The starting design is an antibody Fv set against a putative pre-16S rRNA nuclease from the Terrabacteria group, or possibly one domain of it. It sits across two helices and an adjoining loop. Every structure and affinity here is a prediction, with no experiment behind it.

Target: MSKILGLDLGTKTLGIAISNVDATFAVAYENYVFPPYYYKKARAHVLAICAKENISEIALGYPLNTDGTVGERAKSAERFRDDLLREGSPPIVLVNETYTTLAATEELERLGYKKEQIKAQIDAVAAKYILETYLERKRSNERK

Starting design: VH: QVQLVQSGAELKKPGSSVKVSCKASGYTSIFYTFNWVKQAPGQGLEWIGRISGNWAITHYNQDFKDKATLTVDKSTNTAYMELSSLRSEDTAVYYCARTDALYANDWGQGTLVTVSS VL: DIQMTQSPSTLSASVGDRVTITCKASENIGDYLSWYQQKPGKAPKLLIYGADDLQTGVPSRFSGSGSGTDFTLTISSLQPDDFATYYCGQYYSSPETFGQGTKVEVK

This is the structural model for those sequences.
């Protein structure tokens, strides 16, 4: 049994979430800060977590523009996936995440978090939503 | 340092198949890929595809998708390339090469496959 | 597919010469470019990756430059061991592709 990792890639932060061993729920894991655009450091960190936590699969956020087109953020995610795969990572699935930051913000506000706390946690919570989206898709396919 | 040792030269008839092995040793990372490259006599280099060592994730050059099948045995750290329906233009030296997060690109010694009637 | 075009195809040089080989990509590949050296009967050897990063153990007389579509390999002072064929290769997108090679031979 192996865990699944959820990722939300920014230009200087990487939101990280992780599943339980049975891949039935997700929790926020880390907001990893790296030098702006220095994605090599973010990829090295992902691979280190994959080894440490015995990760079998990665769900990576795919931030399309609101009109559904591939913008610079989505291109960065595609490049990140391709580079990780070239480096021998576990399988990676792209997950549409156009509105996940808004959903994460609303969740934290509902739970009573203040703006400062939301800002510190938002990327990891967005990664949690990305991973939960993927886990629900897997459960739906298994029922069929 | 990582070493890649390939299986020996093969002499084959048209229409047959061949399986080339590439064994990695001296390995310290669980994250790496095997890349396969063709070099026909007197010619340049042509990328066939790659396979990840632990996950068997493949990417193929479309020109080789119906010719080459890549597999890996992670228990022995050995990659395999099978070439099917051999023809005279498949005569070449075939290399395996390793890539990991540090771009430590090591190459096997090459395997000559000769296809002749 | 991204085409890689090297110039020149053959270059005659003497020990001590400054040697320059160029590689052009048919589309922008950023810095996803490697340089390889190959001697007859031997496997290719990685010299440079990321357009300008020298692989461990490669002599400092080798250097790479460029980004986007235009790249250069320079040997500052050619040594007897440097007579070989050189290839550029891109790993920006699949399929990975190589230049046709540049043979550096004794003048």
């Amino acid at each position: 049994m192996s865990k699944i990792l959820g990722l939300d890639l920014g230009t200087k932060t990487l939101g990280i979430a992780i599943s339980n061993v049975d891949a039935t729920f997700a929790v926020a894991y880390e907001n990893y800060v790296f030098p702006p655009y220095y994605y090599k450091k973010a990829r090295a960190h992902v691979l280190a977590i994959c080894a440490k936590e015995n990760i079998s699969e990665i769900a990576l956020g795919y931030p399309l523009n609101t009109d559904g087109t591939v913008g610079e953020r989505a291109k960065s995610a595609e490049r990140f996936r391709d580079d990780l795969l070239r480096e021998g990572s576990p399988p990676i699935v792209l997950v549409n995440e156009t509105y996940t930051t808004l959903a994460a913000t609303e969740e934290l506000e509902r739970l009573g978090y203040k703006k400062e706390q939301i800002k510190a946690q938002i990327d990891a919570v967005a990664a949690k939503y990305i991973l939960e989206t993927y886990l629900e898709r897997k459960r739906s396919n298994e029922r069929k | 340092q990582v070493q890649l040792v390939q299986s020996g030269a093969e002499l084959k008839k048209p229409g047959s198949s061949v399986k080339v092995s590439c064994k990695a040793s001296g390995y310290t990372s669980i994250f790496y890929t095997f890349n396969w490259v063709k070099q026909a006599p007197g010619q340049g280099l042509e990328w066939i595809g790659r396979i990840s060592g632990n996950w068997a994730i493949t990417h193929y050059n479309q020109d080789f998708k119906d010719k080459a099948t890549l597999t890996v045995d992670k228990s022995t750290n050995t990659a395999y390339m099978e070439l099917s329906s051999l023809r005279s233009e498949d005569t070449a030296v075939y290399y395996c090469a390793r890539t990991d997060a540090l771009y430590a690109n090591d190459w096997g010694q090459g395997t000559l496959v000769t296809v002749s009637s | 597919d991204i085409q890689m075009t090297q110039s020149p195809s053959t270059l005659s040089a003497s020990v001590g010469d400054r040697v320059t080989i160029t590689c052009k990509a048919s589309e922008n590949i950023g810095d996803y470019l490697s340089w390889y050296q190959q001697k007859p009967g031997k496997a290719p050897k990685l010299l440079i990756y990321g357009a300008d990063d020298l692989q461990t153990g490669v002599p400092s007389r080798f250097s790479g430059s460029g980004s986007g579509t235009d790249f250069t390999l320079t040997i500052s002072s050619l040594q007897p061991d440097d007579f070989a064929t050189y290839y550029c290769g891109q790993y920006y997108s699949s399929p990975e592709t190589f230049g046709q090679g540049t043979k550096v031979e004794v003048k």

Numbering runs sequentially along each chain, and binder residues carry a VH or VL prefix. VH F31 lies against the target's L47, C50, A51, G88 and P90, while VH W55 and VH I57 rest by the loop at P91. The target's R86 forms a salt bridge with VL E96, hydrogen-bonds with VH T33 and VL Y91, and lies near VH R50. VL Y32 and VL Y92 meet the helix at R79 and D83.

The first trial is VH F31→I + VH A101→K, and predicted affinity falls steeply. VH F31 had covered the largely nonpolar patch around L47, whereas VH A101 only grazed L47 and E87. The variant cannot be placed reliably on the target, so there are no new contacts to inspect, and this trial alone cannot separate the edits.

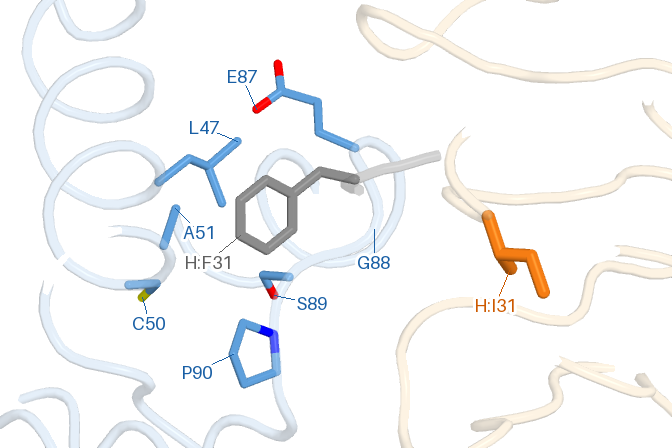
VH F31→I, overlaid on the earlier pose near L47, C50, A51 and P90, with the old side chain gray, the new one orange and target residues blue. Here and below, any dashes link polar atoms that lie close in one sampled model; the text counts only contacts that most of the models share.

Trial 2, VL Y32→F + VL Y92→M, is far inferior by the score. Both tyrosines lay against R79; VL Y32 also hydrogen-bonded to D83, and the VL Y92 backbone to R79. Phenylalanine lacks the hydroxyl and methionine the ring, so either edit could be why no dependable pose emerges.

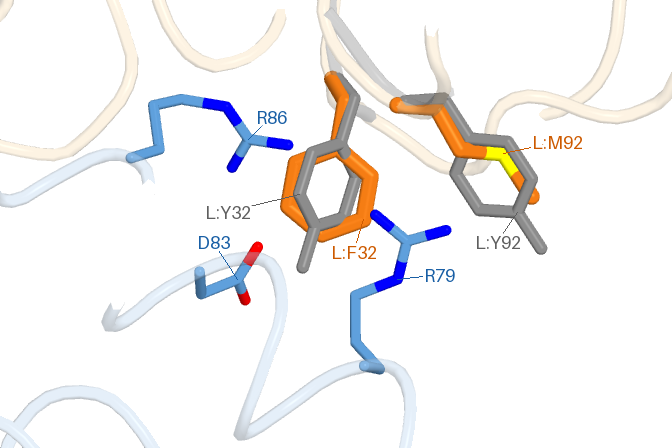
VL Y32→F + VL Y92→M, overlaid on the earlier pose beside R79, D83 and R86.

With VH A101→K alone in trial 3, predicted affinity rises, and the variant becomes the parent sequence. This CDR-H3 position goes from grazing L47 and E87 to grazing R86 and E87. No salt bridge appears, though a positive charge near the acidic E87 may help. The result also points to VH F31→I as the damaging edit in the first trial.

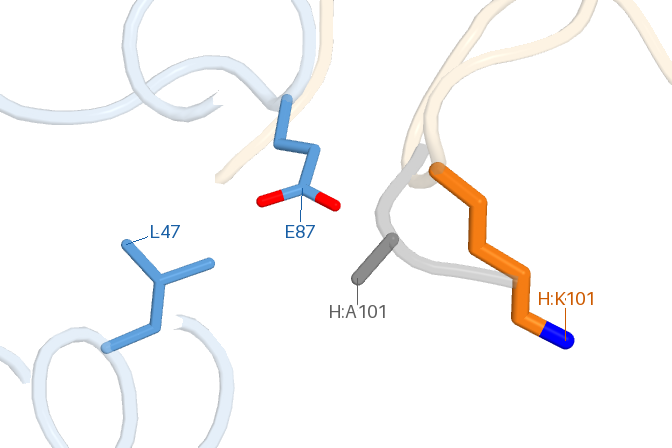
VH A101→K with the target's L47 and E87.

Trial 4 makes VH R50→Y + VH W55→F in CDR-H2 and is superior by the score, so both edits carry forward. The arginine had put a positive charge beside R86; tyrosine removes that likely repulsion and packs against L85 and R86. Phenylalanine keeps the tryptophan's contacts with S89, P90 and P91, and VH I30 now reaches A51. Charge relief is an appealing explanation, but neither edit is tested alone.

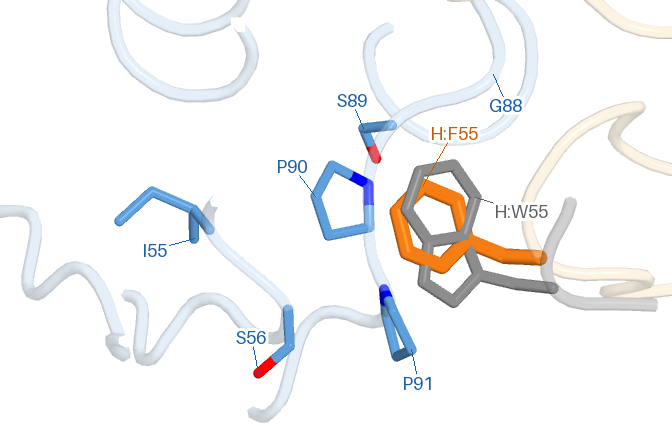
VH W55→F beside the target's S89, P90 and P91.

Predicted affinity falls in trial 5, VH L102→F + VL E96→W. The leucine had nestled against R43, D83 and E87, with a backbone hydrogen bond to R86, but phenylalanine makes no lasting contact. Tryptophan leans on R86 yet cannot replace the glutamate's salt bridge. Either loss could account for the drop, and the parent sequence stays.

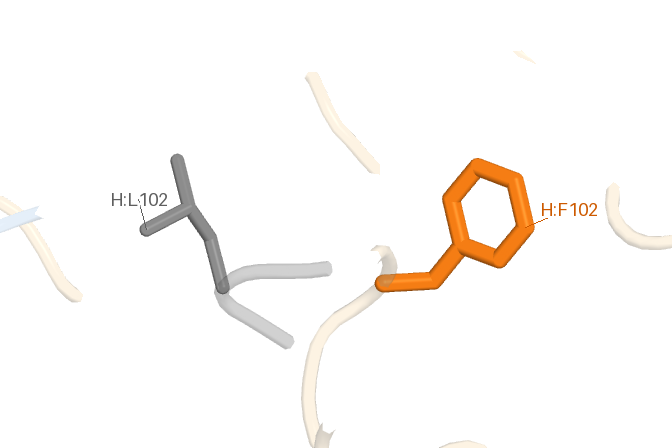
VH L102→F, with the old binder overlaid on the new pose and no target residue close enough to draw.

VH Y32→Q, in trial 6, leaves predicted affinity about level and is not kept. The tyrosine's backbone had hydrogen-bonded to the backbone of E87, while glutamine merely brushes E87 and G88. VH F31 also loses touch with P90. Neither contact seems essential here.

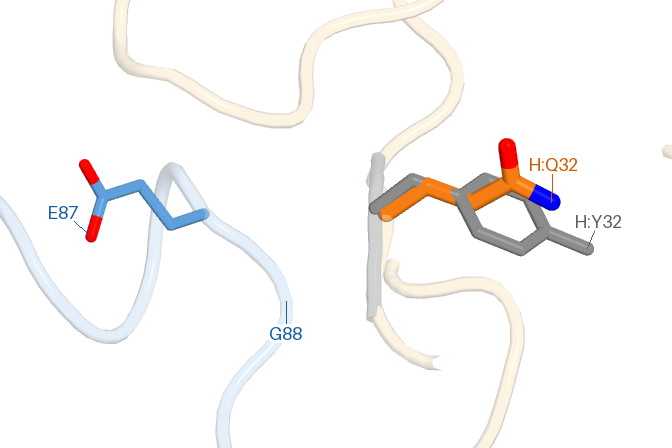
VH Y32→Q near the target's E87 and G88.

Trial 7, VL Y91→K, is likewise about even by the score and is set aside. In the parent sequence the tyrosine only skims R86, and the lysine variant makes a backbone hydrogen bond to it. Such a bond needs no particular side chain, which may explain why so different a residue is tolerated.

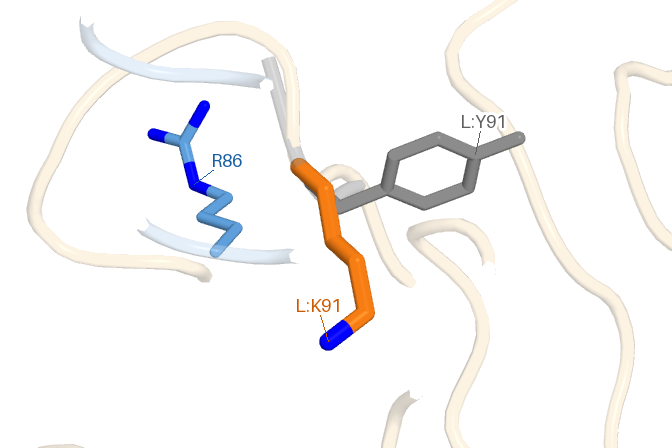
VL Y91→K beside the target's R86.

In trial 8, VH D100→E makes no clear difference to predicted affinity, and the aspartate stays. Both acids sit at the fringe of E87, so the edit adds length without changing charge or contacts.

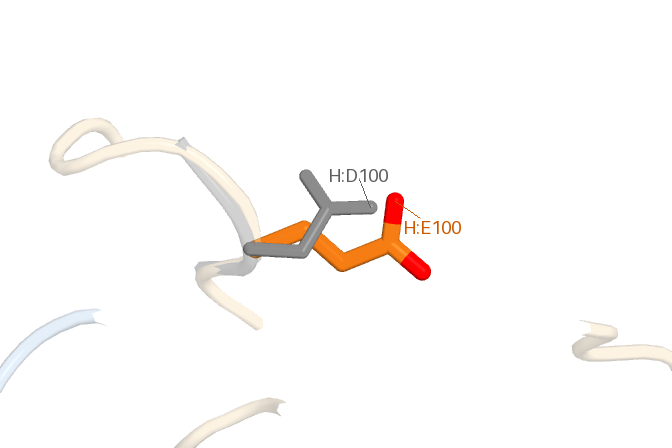
VH D100→E, with no target residue close enough to draw.

Trial 9 is VH S52→Y, and predicted affinity falls sharply. The small serine just touched G88, and with tyrosine no trustworthy pose is found. There is probably too little room for a ring against this loop.

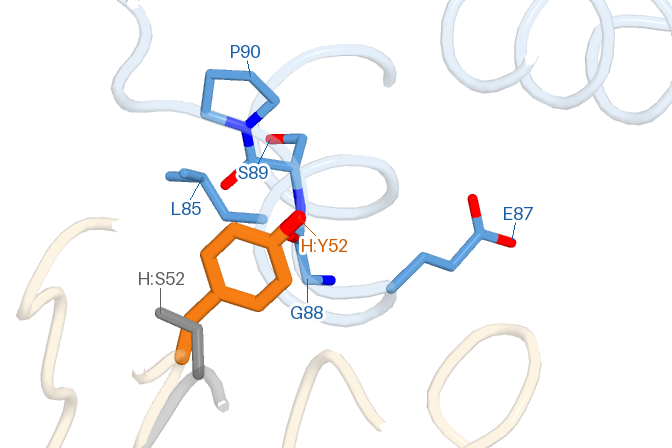
VH S52→Y, overlaid on the earlier pose near L85, G88, S89 and P90.

VH D100→P, in trial 10, is inferior by the score. Proline skims E87 just as aspartate did, but the backbone hydrogen bond between VH Y32 and E87 disappears. That bond was lost at no clear cost in trial 6, so the likelier cause is that rigid proline distorts CDR-H3.

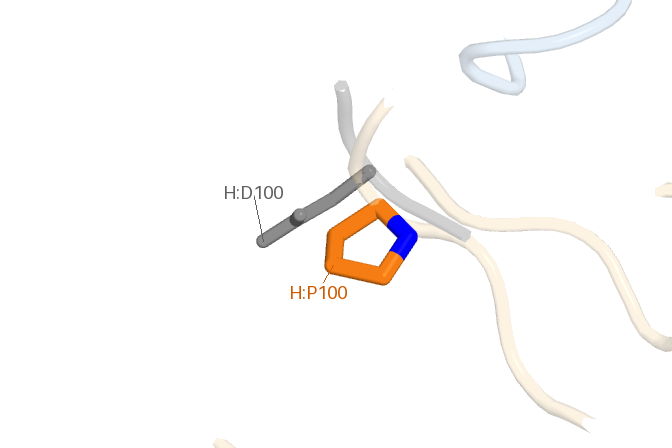
VH D100→P, with no target residue within drawing range.

Trial 11 combines VH F31→Y + VH I57→V, and predicted affinity holds about steady. Tyrosine preserves the phenylalanine's packing and adds hydrogen bonds to the backbone of C50 and A51, while valine still meets P91. VH T99 gains contact with R86, and VH I30 lets go of A51. Neither edit is retained.

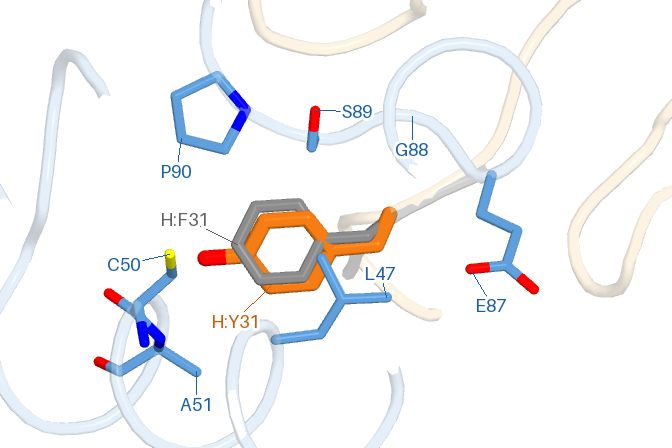
VH F31→Y against the target's L47, C50, A51, G88 and P90.

Trial 12 tests VH I57→V alone and is also level by the score, leaving the parent sequence unchanged. The shorter side chain still packs against P91, though VH F31 slips off P90. With this edit neutral, the tyrosine of trial 11 looks neutral too: its ring seems to matter more than its extra hydrogen bonds.

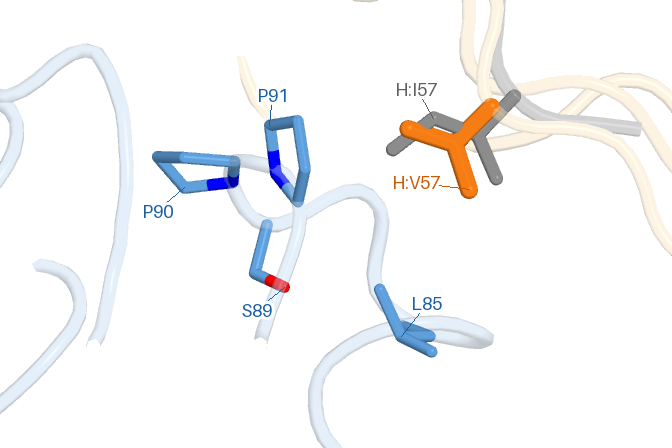
VH I57→V near the target's L85, S89, P90 and P91.

Predicted affinity falls a long way in trial 13, VH S52→E + VL Y91→W. The original residues only lightly touched G88 and R86, respectively, yet the variant has no reliable pose. Crowding at VH position 52 would agree with trial 9, although the bulky tryptophan may contribute.

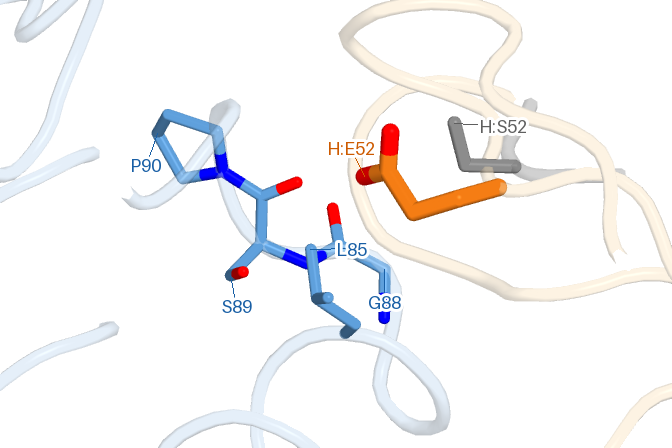
VH S52→E, overlaid on the earlier pose near L85, G88, S89 and P90.

In trial 14, VH G53→R + VH D100→S, predicted affinity rises, giving a new parent sequence. The contacts do not explain it. Neither glycine nor arginine steadily touches the target, serine grazes E87 as aspartate did, and VH I30 and VH F31 lose A51 and P90, respectively. Removing an acid near E87 without proline's rigidity might help, but the credit belongs to the pair.

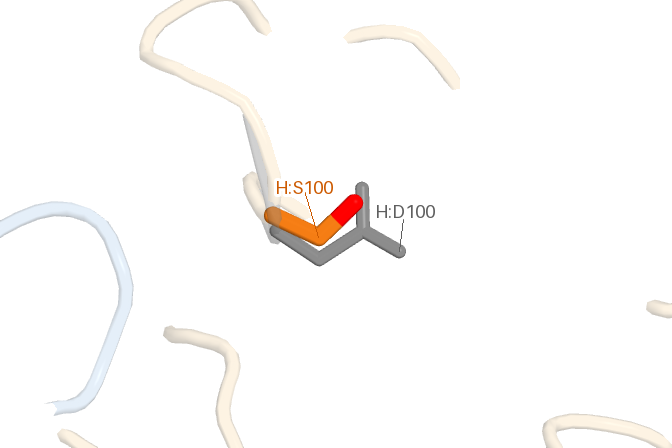
VH D100→S, with no target residue near enough to show.

Trial 15, VH F55→V + VH K101→H, is inferior by the score. The phenylalanine spanned S89, P90 and P91, whereas valine reaches only P91, although VH F31 regains P90. Histidine brushes E87 as lysine did but is mostly uncharged. Reduced loop coverage, lost charge or both may be responsible.

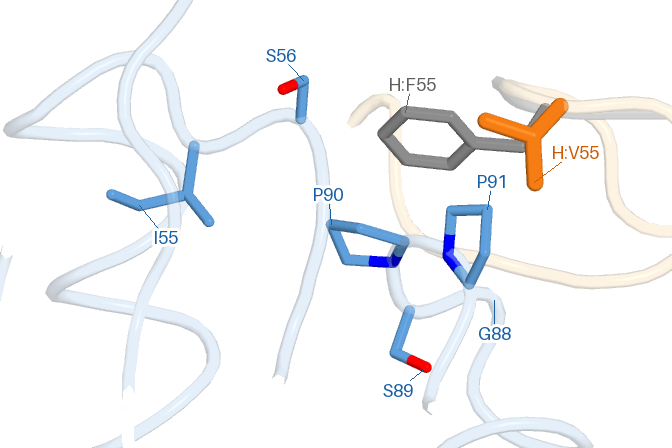
VH F55→V beside the target's S89, P90 and P91.

The best design is therefore that of trial 14, carrying VH R50→Y + VH G53→R + VH W55→F + VH D100→S + VH A101→K. Its predicted affinity is far above that of the start, and its interface is modelled with confidence.

Final design: VH: QVQLVQSGAELKKPGSSVKVSCKASGYTSIFYTFNWVKQAPGQGLEWIGYISRNFAITHYNQDFKDKATLTVDKSTNTAYMELSSLRSEDTAVYYCARTSKLYANDWGQGTLVTVSS VL: DIQMTQSPSTLSASVGDRVTITCKASENIGDYLSWYQQKPGKAPKLLIYGADDLQTGVPSRFSGSGSGTDFTLTISSLQPDDFATYYCGQYYSSPETFGQGTKVEVK

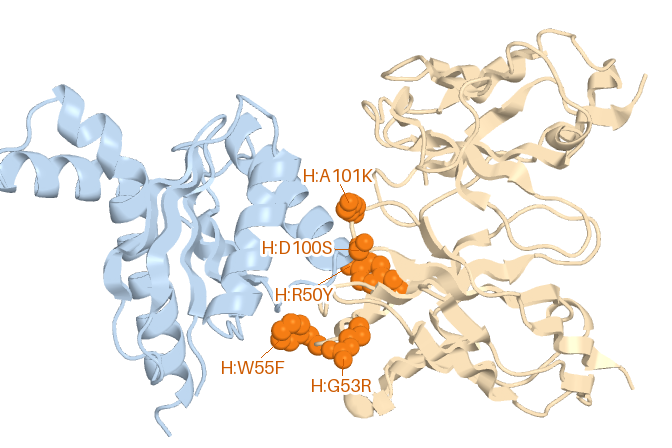
The final complex, with the target pale blue, the binder pale orange and side chains that differ from the start as orange spheres.

The predictions favor a binder that surrounds the target's R86, with an acid at VL 96, a neutral tyrosine at VH 50, and hydrogen bonds from VH T33 and the VL 91 backbone. They favor an aromatic ring at VH 31 over L47, C50 and A51, another at VH 55 along S89 to P91, and isoleucine or valine at VH 57. Near E87, the preferred combination is lysine at VH 101 and serine at VH 100, the latter tested only alongside arginine at VH 53. VH L102 and the tyrosines at VL 32 and VL 92, which hold the helix bearing R79 and D83, appear worth keeping, though the evidence comes from paired edits. The changes to avoid are bulk at VH 52, proline at VH 100 and, probably, trading the aromatic rings at VH 31 and VH 55 for small branched side chains.